# Antibody swaps against a bacterial plasmid stabilization system protein

Target, a plasmid stabilization system protein: MYQVIVLPKALKDLSNLDKSIAKRVTDKLMWLSDKIETINPLALKSNLSGFYKLKIGGYRALYDIDHIKKIIYVHKIGHRKEIYKY

Starting antibody Fv, with heavy (H:) and light (L:) chains each numbered sequentially: VH: QVQLQQSGAELVKPGASVKISCKASGVTFKYYYINWVKQRPGKGLEWIGQILLDDGSTNYNGKFKGKATLTADKSSSTAYMQLSSLSSEDSAVYFCARLLYIINRQNGIYWGQGTSVTVSS VL: DIQMTQTTSSLSASLGDRVTISCRASQDIYGLLNWYQQKPDGTVKLLIYYATYLNSGVPSRFSGSGSGTDYSLTISNLEQEDIATYFCQQADWGLSTFGGGTKLEIK

Here is the predicted structure of the unmutated complex.
């Protein structure tokens, strides 16, 4: 089971979300913590190479993984239409 | 292991200012807000505000705007709270805490030991 | 502004009792709620997070329940060390608010 660290940008993103959406994101991040070793993470390409995306309805969380420390770092959370502008 | 160590008790006069500190140790604490909480004797807990150690960004309870000023020193992993224009209403124990959710088994919510501030004439 | 209300400010019970402490939010908080124990010496510890999850090292006689606006902390088989004040807290990633606390005393 991996620890999930929500980095500063993503913390600000969460704080600006409606509570119902923040709960859904939190639930999905808890799911990711439990399942990361058993799923195929959705890798990003080009200028976002090395990152993965987590789908939460119309929202996305961008993350990377330190498999040695067993840490998932969440960098950004946003609507799928906005996430590529970051 | 995450620990929050607060500065010692303060005895101050009305009208003065006081600055109390919260030193965070551990690998991940700088990625989360440090929250400040007031508890007057026999009263409940009041959330004052939060500060992100990484960039110094803050959110305040409107009740404490103008009373409390939150600052941070990223290099020393220390958060500060300054209370200005002290009155008897400000006599309380002040806690720093990481109050955000932890995603997984590791506890993400840690409280400092509290700092007693006594305003006396 | 979300207000958290603990209508019972003080509660007396006997050792071995089952005790329930209530907390009500002014609007739906979607289970984003924590329970804290404050011992008489002032130390504060997390008991329950996300309404129902038991924090590591907390005895299993503690449990959390509820949804929407109504939440409860239950202590089964009350012990002497459970003498404390119990606070609920609305705990989203933004503005946070606390209930007024429920002081638990032994008869």

All structures and binding effects here are computed, not measured.

## The first two heavy-chain loops

Round 1. H:Tyr32 grazes target Val4, Ile5, Val6 and Leu11, while H:Tyr33 rests on Leu11. What happens to binding if we change H:tyrosine 32 to phenylalanine and H:tyrosine 33 to arginine?

Prediction: It gets much weaker, and no reliable pose emerges. Arginine's charge may suit this nonpolar patch poorly, but neither swap is isolated.

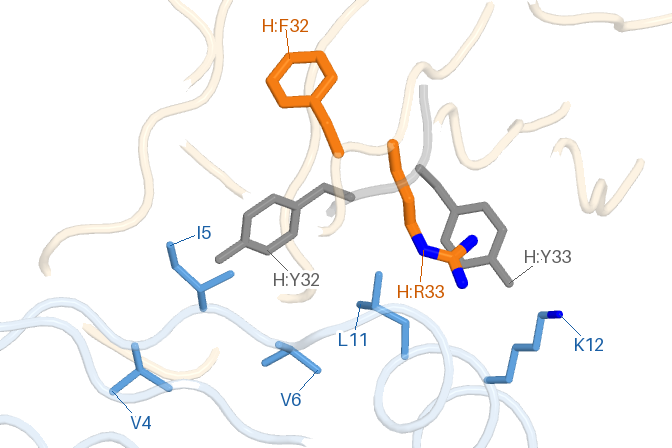
H:tyrosine 32 to phenylalanine and H:tyrosine 33 to arginine on the earlier pose near target Val6 and Leu11, with old side chains gray, new ones orange and target residues blue. The close-ups each come from a single predicted structure, whose polar contacts are dashed; the text counts only contacts that most of the models share.

Round 2. Does changing only H:tyrosine 33 to phenylalanine, against target Leu11, preserve the hold?

Prediction: Yes, it holds about as well. The ring keeps Leu11 and adds target Pro8, so the hydroxyl seems dispensable. The starting design remains the current lead.

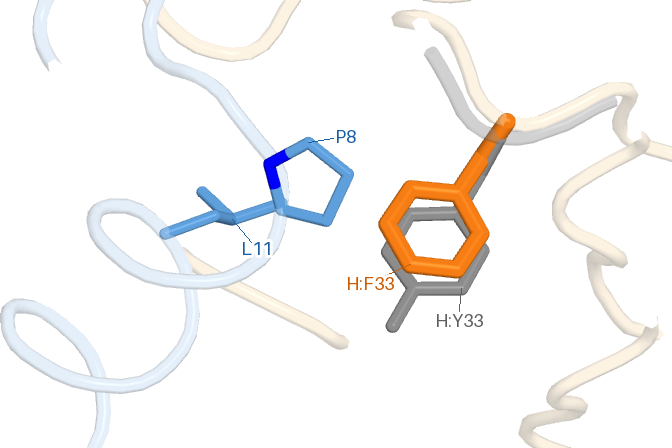
H:tyrosine 33 to phenylalanine, overlaid on the new pose beside target Pro8 and Leu11.

Round 3. H:Asp54 lies against target Pro8. Does changing H:aspartate 54 to glutamate enhance binding?

Prediction: No, binding is essentially unaltered. The longer acid finds no steady partner, suggesting that the Pro8 contact contributes little here.

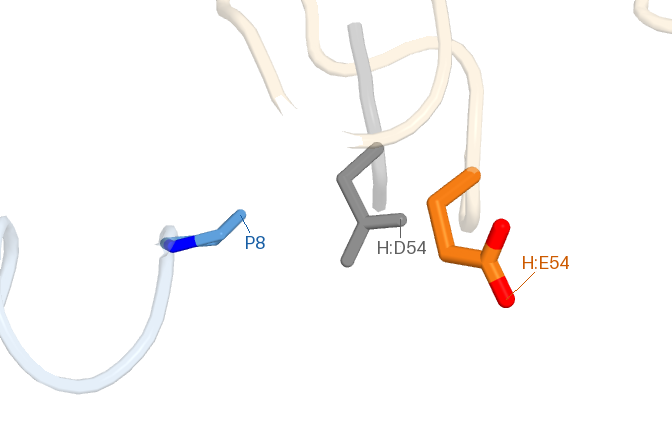
H:aspartate 54 to glutamate near target Pro8.

## The helical face and the edges of the site

Round 4. L:Trp93, in CDR-L3, contacts target Leu11, Leu14 and Ser15 and hydrogen-bonds to Thr26. Is L:tryptophan 93 to lysine an upgrade?

Prediction: No, a large downgrade, without a dependable pose. A flexible, charged chain is probably a poor substitute for a ring among leucines.

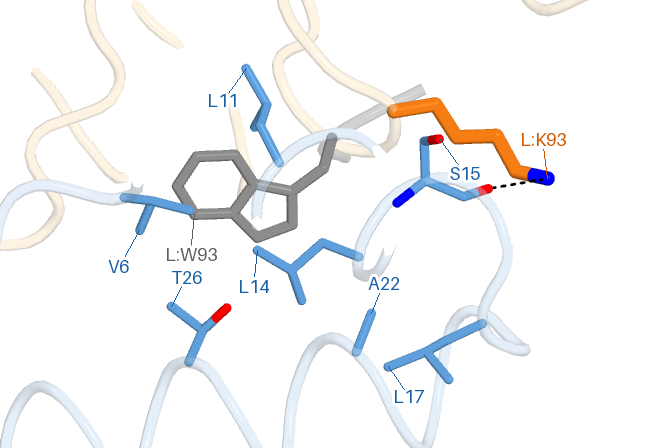
L:tryptophan 93 to lysine near target Leu11, Leu14, Ser15 and Thr26.

Round 5. L:Leu32, in CDR-L1, only brushes target Lys19. How is binding affected by L:leucine 32 to arginine?

Prediction: Very negatively, and the pose becomes uncertain. Target Lys19 and Lys23 may repel the added positive charge.

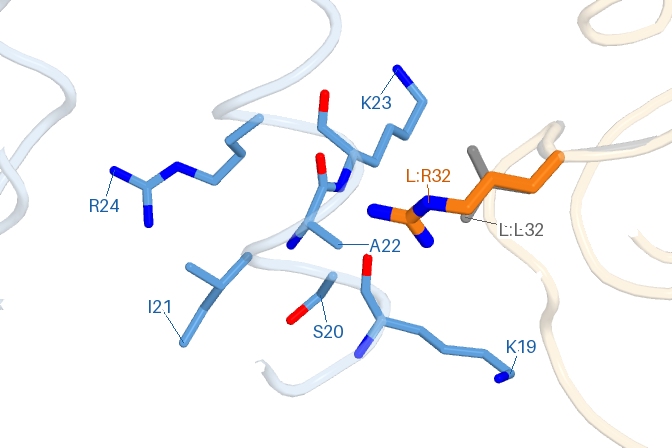
L:leucine 32 to arginine on the earlier pose near target Lys19, Ala22 and Lys23.

Round 6. L:Tyr53, in CDR-L2, leans on target Met30. In which direction does L:tyrosine 53 to phenylalanine push binding?

Prediction: Nowhere much. The ring still meets Met30, a nonpolar contact that apparently needs no hydroxyl.

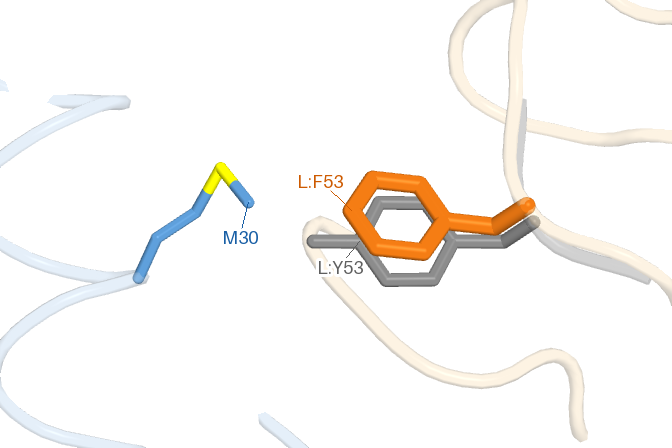
L:tyrosine 53 to phenylalanine, overlaid on the new pose beside target Met30.

Round 7. H:Arg105, in CDR-H3, touches target Met1. What happens if we go with H:arginine 105 to serine?

Prediction: Binding is roughly unchanged. Serine loses the contact, so the tip of the target chain seems to offer little grip.

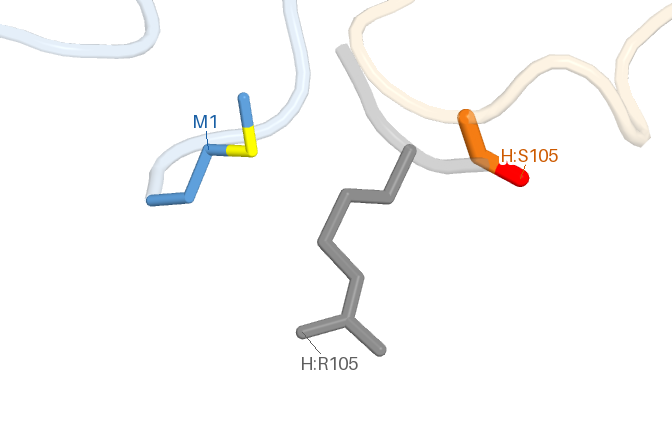
H:arginine 105 to serine near target Met1.

Round 8. L:Leu95 has no lasting target contact. After L:leucine 95 to tyrosine, does the antibody hold on as well?

Prediction: Yes, about as well. Tyrosine also makes no steady contact, probably because the position is too far away.

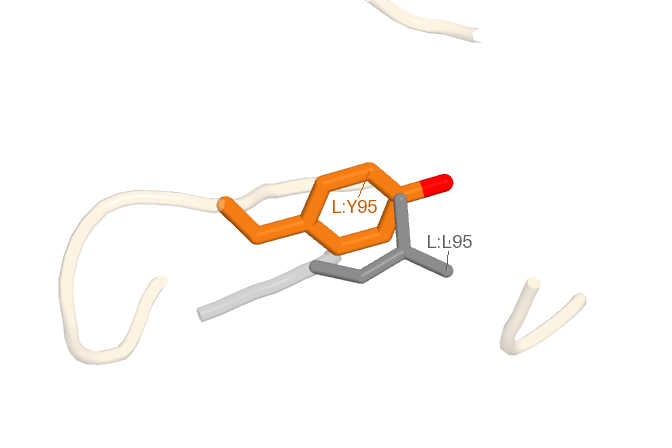
L:leucine 95 to tyrosine, with no target residue close enough to draw.

Round 9. H:Asp55 forms a salt bridge with target Lys12. L:Tyr50 contacts target Lys23, Asp27 and Met30, hydrogen-bonding to Asp27. Does pairing H:aspartate 55 to tyrosine with L:tyrosine 50 to tryptophan enhance binding?

Prediction: No, it is about the same. Neither new ring engages steadily, and the pose shifts. New hydrogen bonds from H:Thr28 to target Lys69 and H:Lys30 to target Tyr73 may offset the losses.

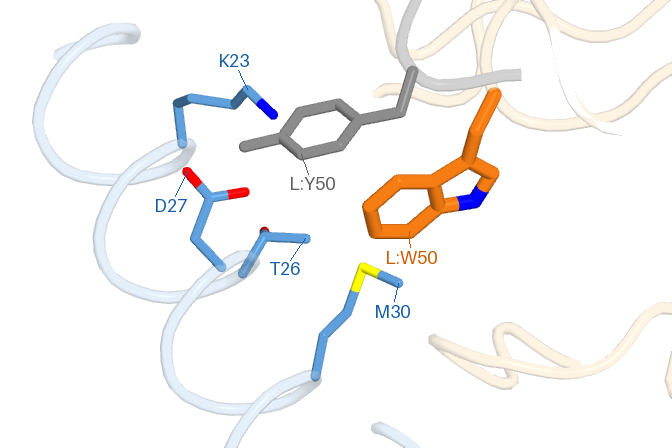
L:tyrosine 50 to tryptophan near target Lys23, Asp27 and Met30.

Round 10. H:Tyr31 covers target Ile5, Leu7 and Pro8, and L:Tyr53 meets target Met30. Is H:tyrosine 31 to leucine with L:tyrosine 53 to glutamate an upgrade?

Prediction: No, a downgrade, with no trustworthy pose. Either lost ring, or the new charge beside methionine, could be responsible. The starting design is still the current lead.

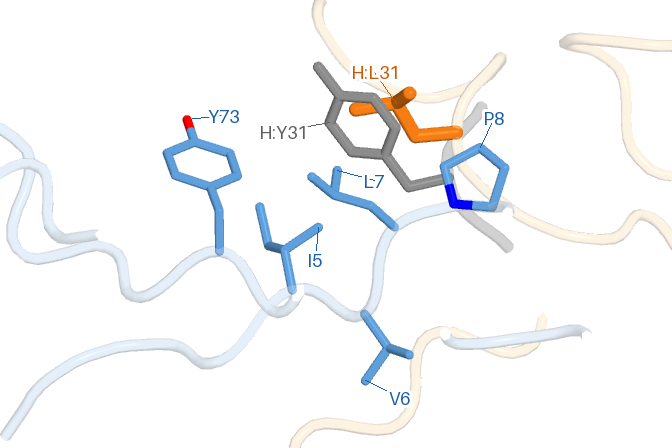
H:tyrosine 31 to leucine on the earlier pose near target Ile5, Leu7 and Pro8.

## The light-chain loops

Round 11. L:Leu32 still just grazes target Lys19. How is binding affected by L:leucine 32 to phenylalanine?

Prediction: Positively. The ring reaches target Ala22, Lys23 and Thr26, probably covering helix surface that leucine leaves open, without arginine's charge. This becomes the current lead.

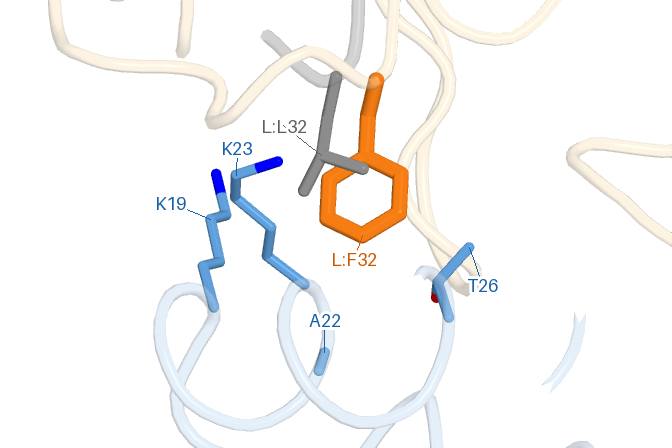
L:leucine 32 to phenylalanine beside target Ala22, Lys23 and Thr26.

Round 12. With that ring against target Ala22, Lys23 and Thr26, which way does L:phenylalanine 32 to tyrosine push binding?

Prediction: It stays about level. Tyrosine hydrogen-bonds to Thr26 and the Ala22 backbone, but L:Trp93 loses its own Thr26 bond and its target Leu11 contact. Gains and losses may cancel, and phenylalanine stays.

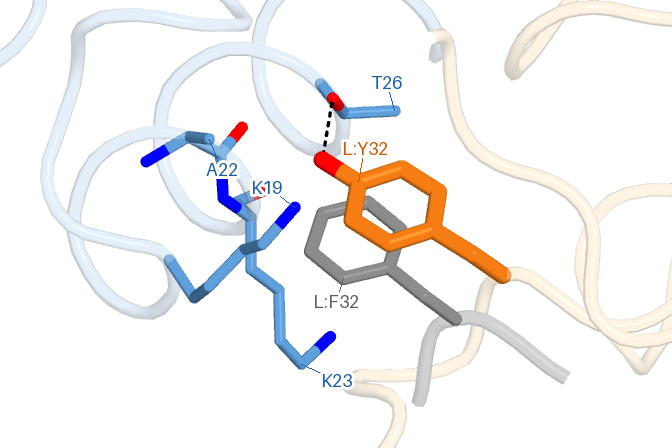
L:phenylalanine 32 to tyrosine beside target Ala22, Lys23 and Thr26.

Round 13. What happens if we change L:tyrosine 53 to serine, where the ring meets target Met30?

Prediction: Nothing really. Serine scarcely reaches Met30, so even the ring appears optional. The current lead keeps tyrosine.

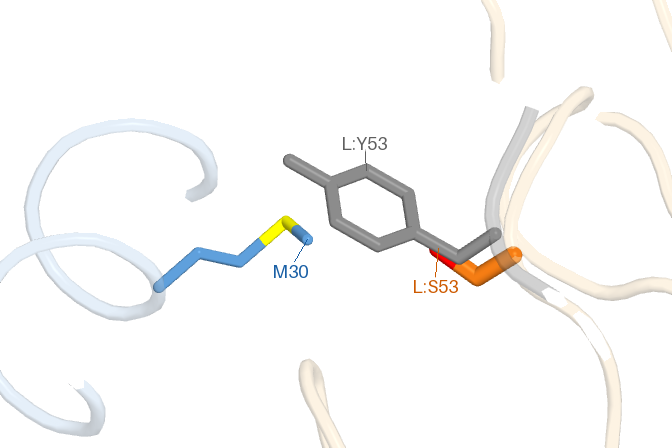
L:tyrosine 53 to serine near target Met30.

Round 14. L:Trp93 sits against target Leu11, Leu14 and Ser15 and bonds to Thr26. Does L:tryptophan 93 to phenylalanine hold on as well?

Prediction: Yes, and even better. Phenylalanine gives up the hydrogen bond, keeps the other three contacts and adds target Ala22. Meanwhile H:Leu100 meets target Ile5, and H:Tyr101 pairs backbones with target Val6. The smaller ring may let CDR-H3 settle closer. This is now the current lead.

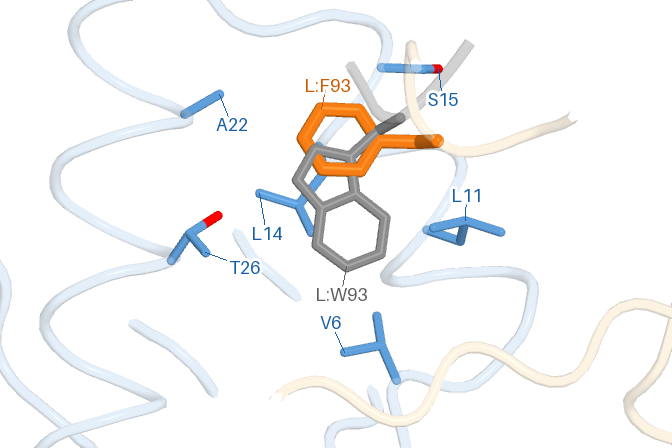
L:tryptophan 93 to phenylalanine among target Leu11, Leu14, Ser15 and Ala22.

## Around the target's first strand

Round 15. H:Leu52, in CDR-H2, rests on target Pro8. Does H:leucine 52 to valine enhance binding?

Prediction: No, it reduces binding. Valine still touches Pro8, so the contacts do not explain the loss, though a shorter side chain may fit less snugly.

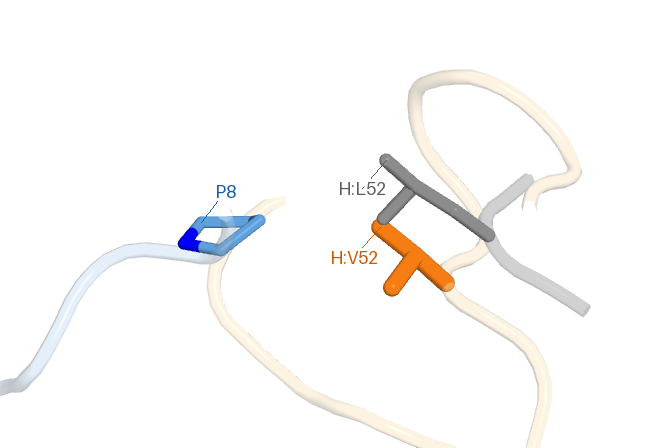
H:leucine 52 to valine beside target Pro8.

Round 16. H:Leu100 contacts target Ile5, while L:Phe32 spans target Lys19, Ala22, Lys23 and Thr26. Is H:leucine 100 to isoleucine with L:phenylalanine 32 to leucine an upgrade?

Prediction: No, a downgrade. Isoleucine keeps Ile5, but L:Leu32 retains only Lys23, and L:Tyr50 loses its Met30 contact and Asp27 hydrogen bond on the target. Given round 11, the missing ring is the likelier cause. Neither swap is kept.

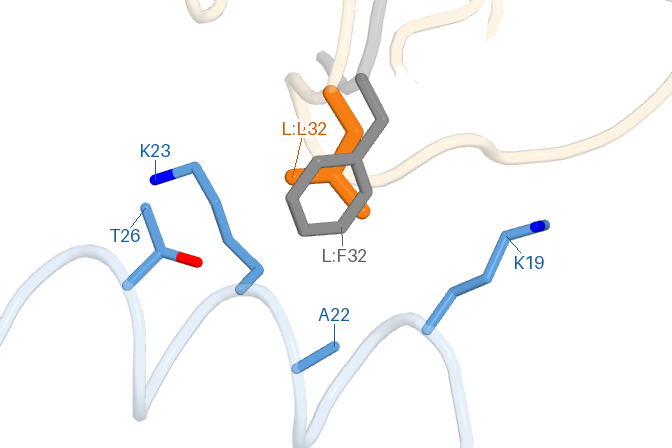
L:phenylalanine 32 to leucine near target Lys19, Ala22, Lys23 and Thr26.

Round 17. H:Leu100 lies on target Ile5, and L:Thr52 has no steady target partner. How is binding affected by H:leucine 100 to isoleucine with L:threonine 52 to asparagine?

Prediction: Positively, and both swaps are kept. Isoleucine stays on Ile5, and asparagine makes no steady contact. H:Phe29 now reaches Ile5 and L:Tyr50 bonds to the target Lys23 backbone, although L:Phe93 leaves target Ala22. The benefit may be indirect, and neither swap can be credited alone.

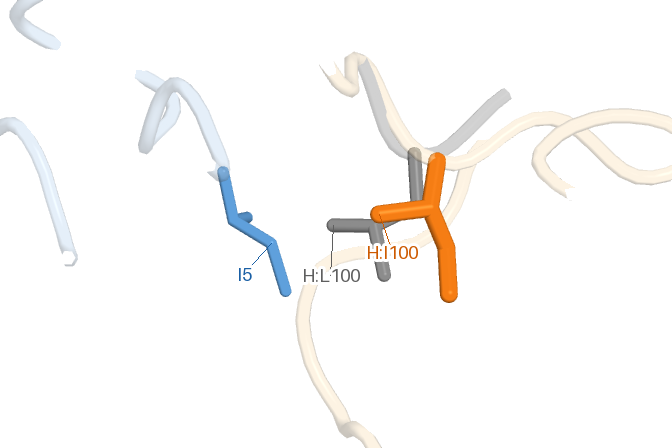
H:leucine 100 to isoleucine beside target Ile5.

## What this target wants

The best design carries L:Phe32, L:Asn52, L:Phe93 and H:Ile100, and is predicted to bind far better than the start, with a confidently modelled interface.

Final sequence: VH: QVQLQQSGAELVKPGASVKISCKASGVTFKYYYINWVKQRPGKGLEWIGQILLDDGSTNYNGKFKGKATLTADKSSSTAYMQLSSLSSEDSAVYFCARLIYIINRQNGIYWGQGTSVTVSS VL: DIQMTQTTSSLSASLGDRVTISCRASQDIYGFLNWYQQKPDGTVKLLIYYANYLNSGVPSRFSGSGSGTDYSLTISNLEQEDIATYFCQQADFGLSTFGGGTKLEIK

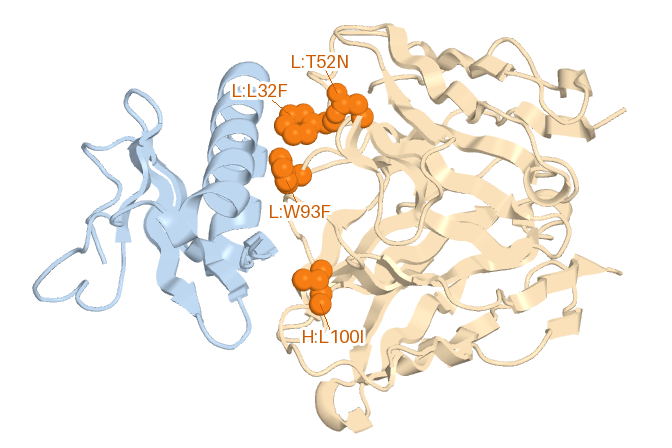
The final complex, with the target pale blue, the binder pale orange and changed side chains as orange spheres.

Along the target's first strand, the predictions favor backbone pairing backed by nonpolar packing. H:Tyr101 and H:Ile103 bond to target Val6 and Val4, while H:Phe29 and H:Ile100 cover target Ile5. Nearby, they support a ring at H:33 against target Leu11, and leucine over valine at H:52 against target Pro8.

On the helices, they favor uncharged rings: phenylalanine or tyrosine at L:32 against target Ala22, Lys23 and Thr26, and phenylalanine at L:93 against target Leu11, Leu14 and Ser15. L:Tyr50 and L:Asp92 add polar links to target Asp27 and Lys19, though neither is tested alone.

Positions H:54, H:105, L:53 and L:95 tolerate the single swaps tried, without predicted gain. The predictions argue against positive charge at L:32 and L:93 and, less certainly, at H:33.